Scientist: A lysine held by a nanobody's backbone hydrogen bonds marks this site on a bacterial thioesterase domain-containing protein.

The target is: MTIKEFFKNDRYAALSGVELLEAAPGAAKARMEVRDMHLNAGNVVQGGAIFTLADLTFGAAVNAYGNWAVSVETSIRYFQGVSTGTLFAEARAVHVHRKLATFEVTVTNEKEELIALFTATAYRKKNVLPFA

The starting nanobody, numbered sequentially, is: QVQLQESGGGLVQAGGSLRLSCAASGTLSRNQMDGWYRQAPGKQREWVAGITVNGLAYYADFVKGRFTISRDNAKNTVFLQMNSLKPEDTAVYYCNRFDMGSIDDGTPWGKGTQVTVSS

The two are predicted to dock like this:
Amino acid sequence: MTIKEFFKNDRYAALSGVELLEAAPGAAKARMEVRDMHLNAGNVVQGGAIFTLADLTFGAAVNAYGNWAVSVETSIRYFQGVSTGTLFAEARAVHVHRKLATFEVTVTNEKEELIALFTATAYRKKNVLPFA
Amino acid sequence: QVQLQESGGGLVQAGGSLRLSCAASGTLSRNQMDGWYRQAPGKQREWVAGITVNGLAYYADFVKGRFTISRDNAKNTVFLQMNSLKPEDTAVYYCNRFDMGSIDDGTPWGKGTQVTVSS
Repeated sequence: MTIKEFFKNDRYAALSGVELLEAAPGAAKARMEVRDMHLNAGNVVQGGAIFTLADLTFGAAVNAYGNWAVSVETSIRYFQGVSTGTLFAEARAVHVHRKLATFEVTVTNEKEELIALFTATAYRKKNVLPFA
Repeated sequence: QVQLQESGGGLVQAGGSLRLSCAASGTLSRNQMDGWYRQAPGKQREWVAGITVNGLAYYADFVKGRFTISRDNAKNTVFLQMNSLKPEDTAVYYCNRFDMGSIDDGTPWGKGTQVTVSS
């Protein structure tokens, strides 16, 4: 089974319109088209929607190693608001140990401006759930 | 602590069918992934199929369309229906269970159940 097949069953990310573009061990890319449902009362994208995009992208990259991984810490910084267009997320491994993996995810708009920076550490279980 | 017991293996002709069972003791957790794995002599153990408590099923490419994983939550039992068996399906089959939401490791491997497919 592929990462894309597995992660399409992330119902919250699917509701938010997150689309996984590619995934490999230590790297993944996704996008999310901004829709009215994402907007807060100030007419900008909810921080939670940006987090959801970044978190799915991280999950794909870290689980692509084939050991099931569980998030133990995440943080996000928001640099500017967005109200329209498409958001892009790119995950990359910062450091990968046998038991712990730390990642960054950058979120950009269509002009490649930095919207948010997400970081996470996952615990890599010995349990195997491999992806093709 | 959960304990798992595999059963239902045996000798079958190529093209035949078998149904494996994985009976679990203890309580059913909503966060668990149940899986079937296999190991042929001299090879590494490989994942075959997995199922969540709410019935989302996942398959390795080499068995997709021939095998079906299922569960009976009332009996705390997971099944593997194996159809169109080939000699290359010959292996010891293991079930295993882990919590998808915790850092705890899963159950130890059991003895498994032997599946032998003759040509």

What surrounds that lysine?

Colleague: It is target K125, which the binder's CDR3 meets along with W68, Y123, K126 and N127. CDR2 and the framework cover target M1, F6, N9 and the loop from V128 to P130. The structures and the binding outcomes are all computational predictions, not measured in any experiment.

Scientist: Take I103->T, in the binder's CDR3. The isoleucine rests against target Y123.

Colleague: The design scores level with the start, which remains the running best. Threonine still reaches Y123, so a smaller branched side chain seems sufficient.

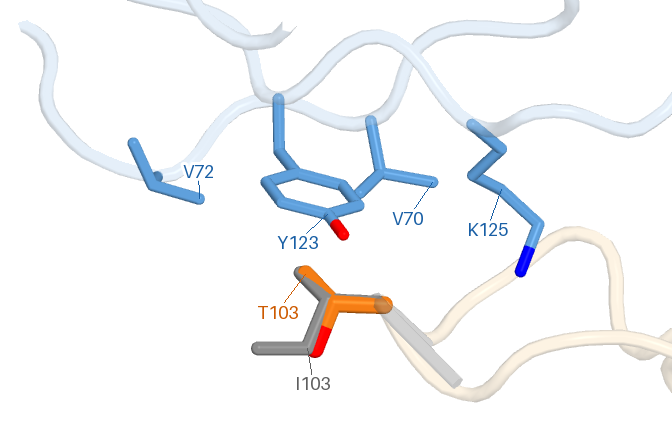
I103->T near target V70, V72, Y123 and K125, with the old side chain gray, the new one orange and the target blue. Each close-up shows one of several predicted models, with close polar atoms joined by dashes; the text follows the consensus of the predictions, so the two can differ.

Scientist: What about G106->N? This CDR3 glycine only grazes target N127.

Colleague: That is expected to help, and it becomes the running best. The asparagine has no stable partner, but binder I103 now reaches target V70, and binder D105 lies against target Y123 and hydrogen-bonds to it. Replacing a flexible glycine may settle the loop and position its neighbors.

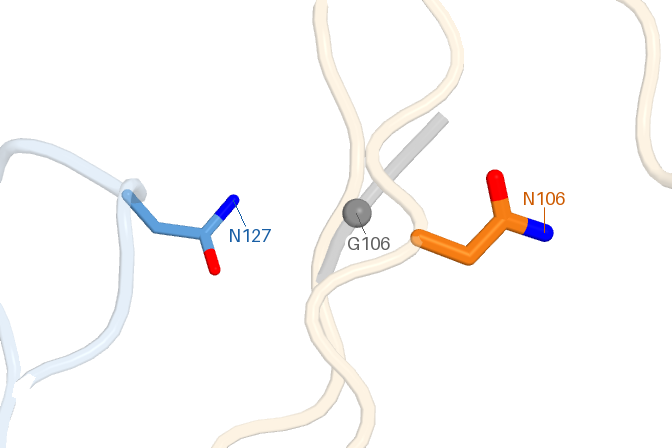
G106->N beside target N127.

Scientist: Next door, CDR3's T107 hydrogen-bonds to target N127. How does T107->D fare?

Colleague: It is predicted to diminish binding, so threonine stays. Aspartate still touches N127 and forms a salt bridge with target K125, while binder D105 loses its packing against that lysine. Another acid may be a poor trade in a loop already rich in them.

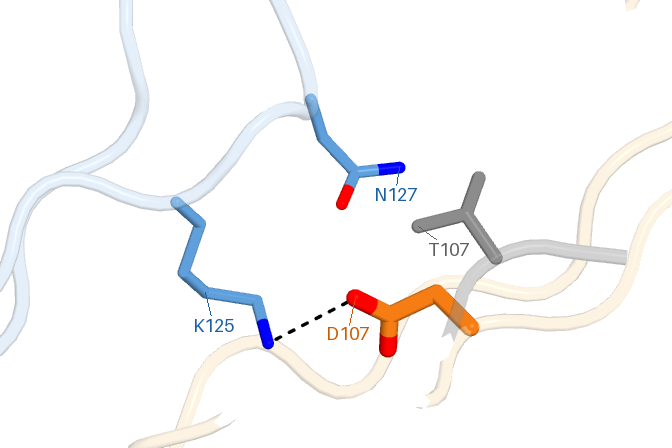
T107->D with target K125 and N127.

Scientist: Consider N96->S, F98->L and D105->N together in CDR3. N96 brushes target N127, and F98 sits against target W68 and N127. D105 forms a salt bridge with target K99, hydrogen-bonds to Y123 and the K126 backbone, and contacts K125.

Colleague: This is expected to be a weaker binder, and it is set aside. Serine remains peripheral, leucine adds target K125, and N105 keeps everything except the salt bridge. The lost charge or the lost ring could be responsible, but their effects are not separated.

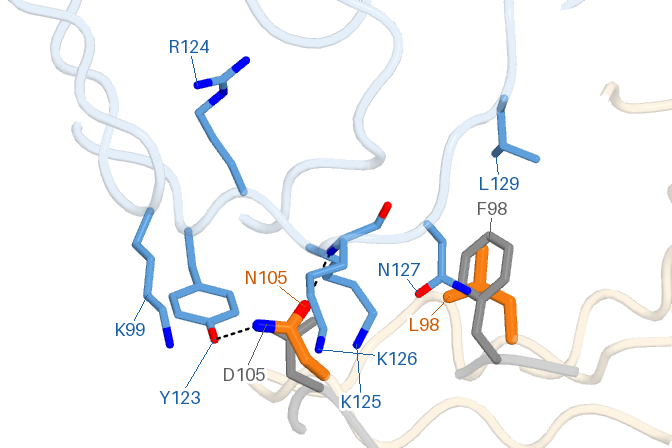
D105->N and F98->L near target K99, Y123, K125 and N127.

Scientist: Now N54->D in CDR2, with S102->T and I103->T in CDR3. N54 skims target R11, the S102 backbone bonds to target K125, and I103 touches target V70 and Y123.

Colleague: The combination scores above the running best, and all three are carried forward. D54 is still only at the edge of R11, T102 keeps the backbone bond, and T103 retains Y123 but leaves V70. An acid near arginine could be favorable, though these contacts do not reveal which replacement matters.

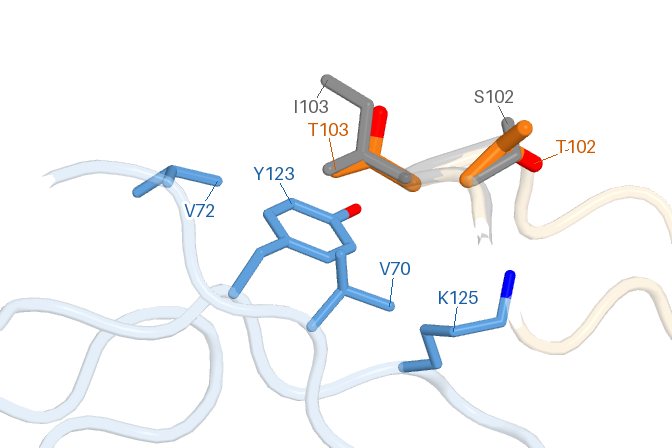
I103->T and S102->T near target V70, V72, Y123 and K125.

Scientist: And L56->I, F98->L and D105->I? L56, in CDR2, leans on target N9. F98 meets target W68 and N127, and D105 ties together target K99, Y123, K125 and K126.

Colleague: This is expected to be a far weaker binder, so none is kept. I56 hardly reaches N9, L98 adds target K125 and L129, and I105 has no lasting contact. Binder T107 also loses its bond to N127. Isoleucine cannot replace aspartate's polar interactions, a plausible cause, although the other replacements may contribute.

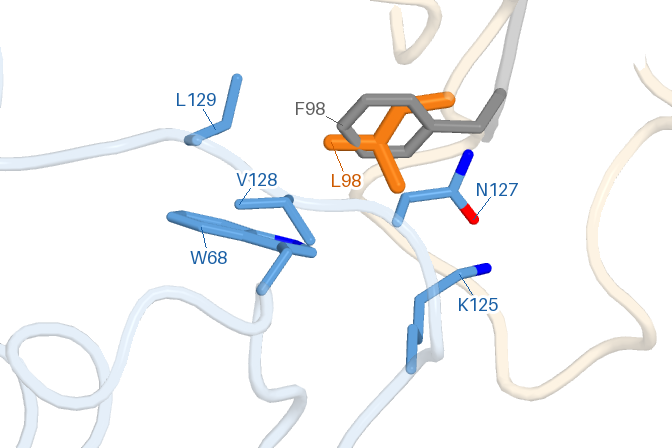
F98->L among target W68, K125, N127, V128 and L129.

Scientist: What does F98->W do alone, where phenylalanine lies against target W68 and N127?

Colleague: It is expected to hurt, and phenylalanine stays. Tryptophan keeps both partners and adds target K125. Elsewhere, binder Y37 loses its bond to the target V128 backbone, W47 leaves target M1, and Y58 loses its bond to target N9. The larger ring may nudge the binder out of its fit.

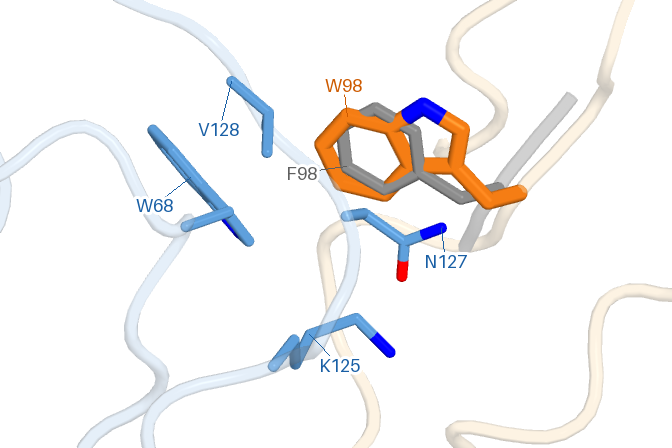
F98->W with target W68, K125, N127 and V128.

Scientist: Suppose we combine Y58->F, F98->Y and D105->G. Y58, in CDR2, covers target M1 and F6 and hydrogen-bonds to N9. F98 and D105 have their same partners around target W68 and Y123.

Colleague: That design scores far below the running best and is dropped. The binder shifts on the target. F58 loses the N9 bond and gains target L129, Y98 adds target K125, and G105 holds nothing. Emptying position 105 again accompanies a large decline, but it cannot take sole blame.

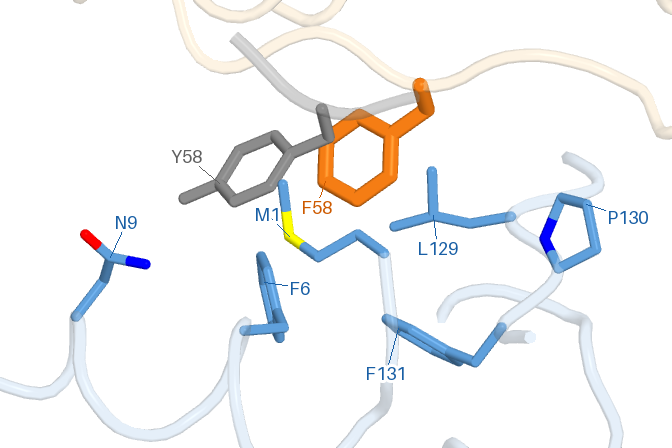
Y58->F among target M1, F6, N9, L129, P130 and F131.

Scientist: D34 in CDR1 has no consistent contact with the target. What happens with D34->E?

Colleague: The replacement is predicted to diminish binding and is not retained. Glutamate finds no partner either, while binder Y37 and Y59 lose bonds to the target backbone and L56 leaves target N9. Its extra length may disturb the binder's face indirectly.

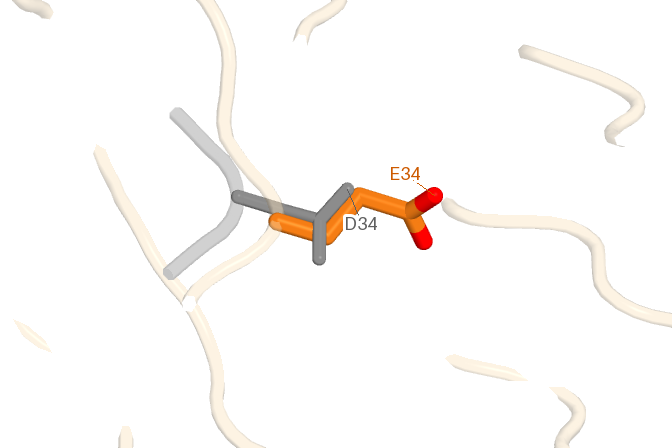
D34->E, with no target residue close enough to draw.

Scientist: How about F98->T, at the ring touching target W68 and N127?

Colleague: A weaker binder is expected, so the running best stands. Threonine keeps only N127, and binder Y59 and T107 lose their bonds to target M1 and N127, respectively. It is probably too short to reach W68.

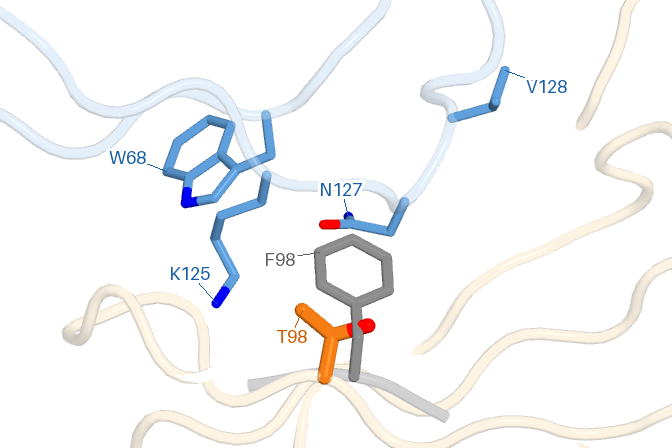
F98->T near target W68, K125, N127 and V128.

Scientist: CDR3's G101 makes only glancing contact with target V70. What of G101->L?

Colleague: It scores below the running best, and glycine remains. Leucine gets no better hold on V70, so the contacts offer no explanation. Perhaps the loop needs glycine's backbone freedom here.

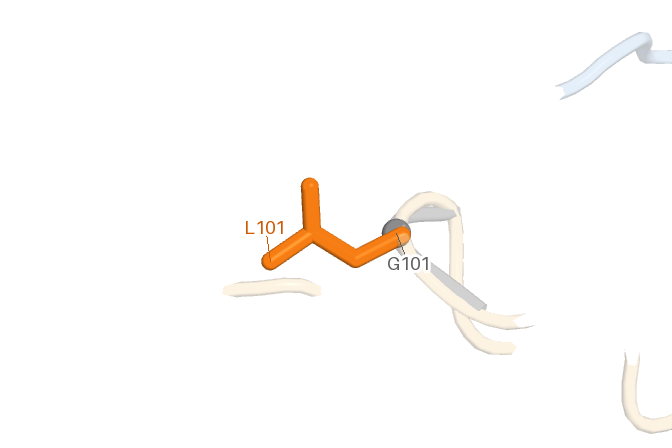
G101->L, with no target residue near enough to show.

Scientist: In CDR2, L56 rests on target N9. And with L56->Q?

Colleague: Predicted binding is about unchanged, and leucine is kept. Glutamine also lies against N9, and binder M100 picks up target F6. This contact apparently accepts either a polar or a nonpolar side chain.

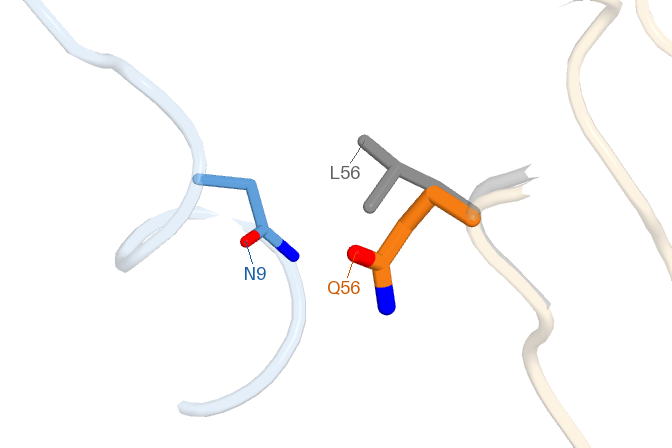
L56->Q beside target N9.

Scientist: Then Y58->K, where tyrosine covers target M1 and F6 and bonds to N9?

Colleague: That is expected to hurt badly, so it is discarded. Lysine touches target M1, L129 and F131 and bonds to the P130 backbone, but loses F6 and N9. Binder Y37 and W47 lose contacts too. A flexible, charged side chain is probably ill suited to such hydrophobic surroundings.

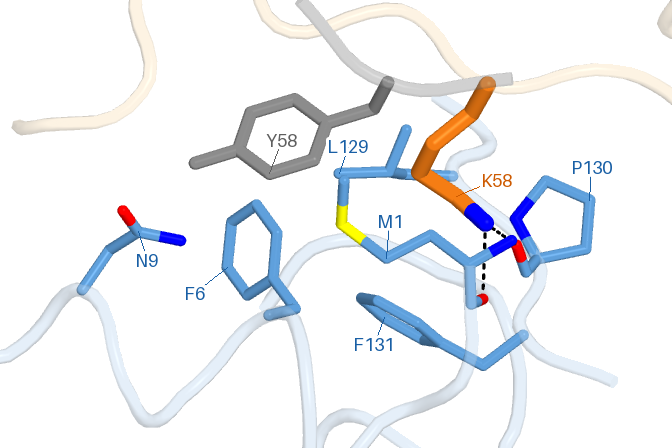
Y58->K among target M1, F6, N9, L129, P130 and F131.

Scientist: Take F98->H, D99->A and T107->D, all in CDR3. F98 contacts target W68 and N127, the D99 backbone bonds to target K125, and T107 bonds to N127.

Colleague: Together they are predicted to diminish binding, and none is adopted. Those contacts survive, and histidine adds a bond to K125. However, binder Y37, Y59 and M100 lose bonds to target V128, M1 and W68, respectively. T107->D is unfavorable alone and may contribute here.

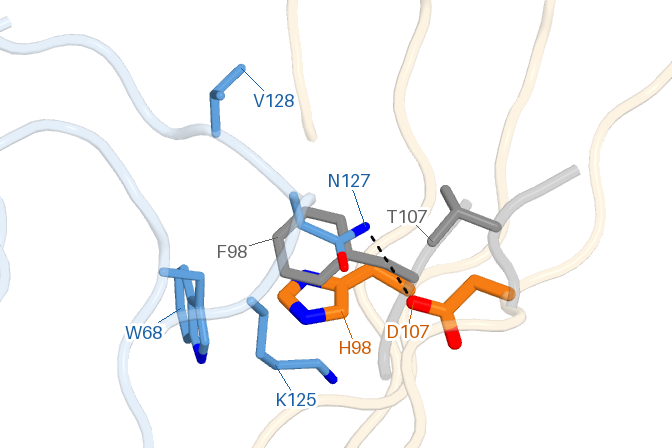
F98->H and T107->D near target W68, K125, N127 and V128.

Scientist: CDR3's T103 touches target Y123. Where does T103->M land?

Colleague: It scores about even with the running best, so threonine stays. Methionine keeps Y123 and extends to target V72, but that extra reach seems to add little.

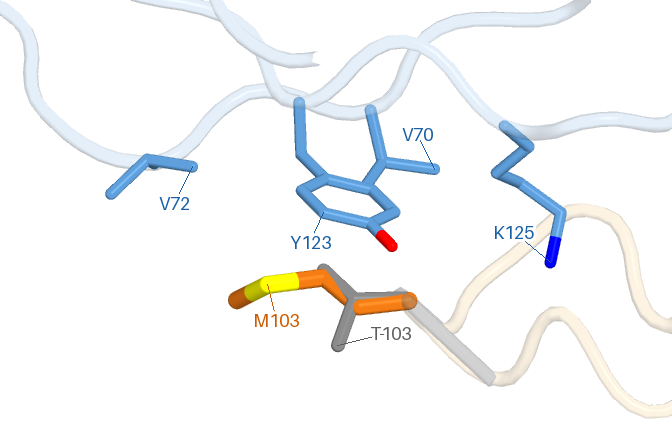
T103->M near target V70, V72, Y123 and K125.

Scientist: What about Y58->F by itself, at the tyrosine that meets target M1, F6 and N9?

Colleague: It is predicted to boost binding and becomes the running best. The N9 bond goes, but the ring keeps M1 and F6 and adds target L129 and F131. Nearby, binder M33 gains L129, L56 gains M1, and W47 trades M1 and L129 for V128, while Y37 loses its backbone bond. Without the hydroxyl, the ring probably nestles better among hydrophobic residues. This also points to F98->Y, D105->G or their combination with it as the trouble in the earlier design containing F58.

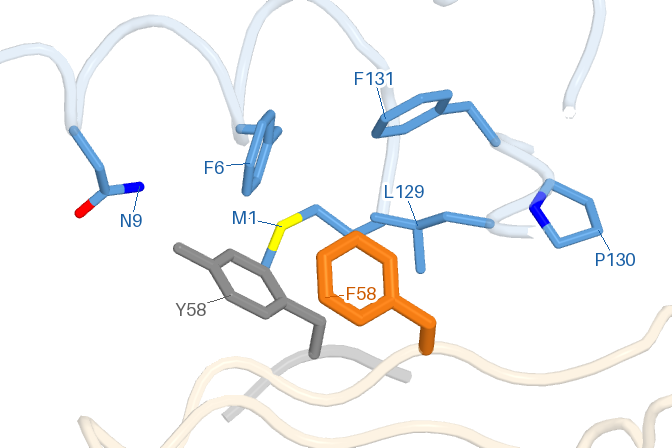
Y58->F with target M1, F6, N9, L129, P130 and F131.

Scientist: On that background, what does T103->I do? The threonine still sits against target Y123.

Colleague: No real change is expected, and threonine is retained. Isoleucine adds target V72, while binder D104 gains a salt bridge with target K125 and T107 a bond to N127. Position 103 appears tolerant, and additional contacts need not mean stronger predicted binding.

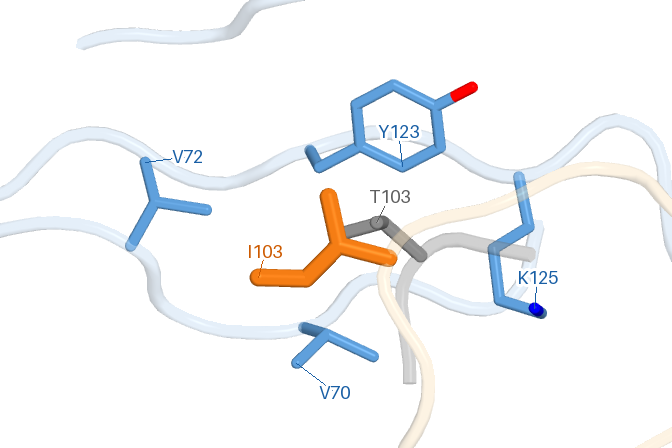
T103->I near target V70, V72, Y123 and K125.

Scientist: Which design is best overall?

Colleague: The one carrying N54->D, Y58->F, S102->T, I103->T and G106->N. It is expected to be a far stronger binder than the start. Its interface is confidently modeled, and D54 now forms a salt bridge with target R11.

Its sequence is: QVQLQESGGGLVQAGGSLRLSCAASGTLSRNQMDGWYRQAPGKQREWVAGITVDGLAFYADFVKGRFTISRDNAKNTVFLQMNSLKPEDTAVYYCNRFDMGTTDDNTPWGKGTQVTVSS

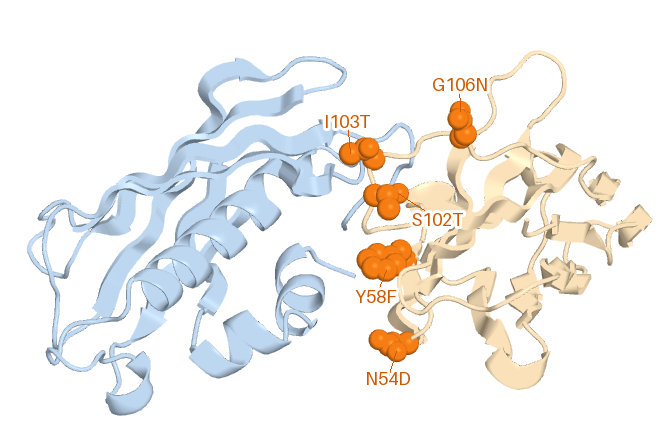
The final complex, with the target pale blue, the binder pale orange and side chains differing from the start as orange spheres.

Scientist: So what does this target want from a binder?

Colleague: The predictions favor a nonpolar aromatic ring at binder 58, among target M1, F6, L129 and F131, and phenylalanine at binder 98, against target W68 and N127. They favor a CDR3 backbone that bonds to target K125, with aspartate at 105 linking target K99, Y123 and K126, although 105 never changes alone. Asparagine is preferred to glycine at 106, and an acid at 54 is compatible with target R11. Binder 103 accepts isoleucine, threonine or methionine, and 56 accepts leucine or glutamine.

They disfavor lysine at binder 58, tryptophan or threonine at 98, glutamate at 34, leucine at 101 and aspartate at 107. Every design that removes the acid at 105 also scores lower, so the predictions favor keeping it.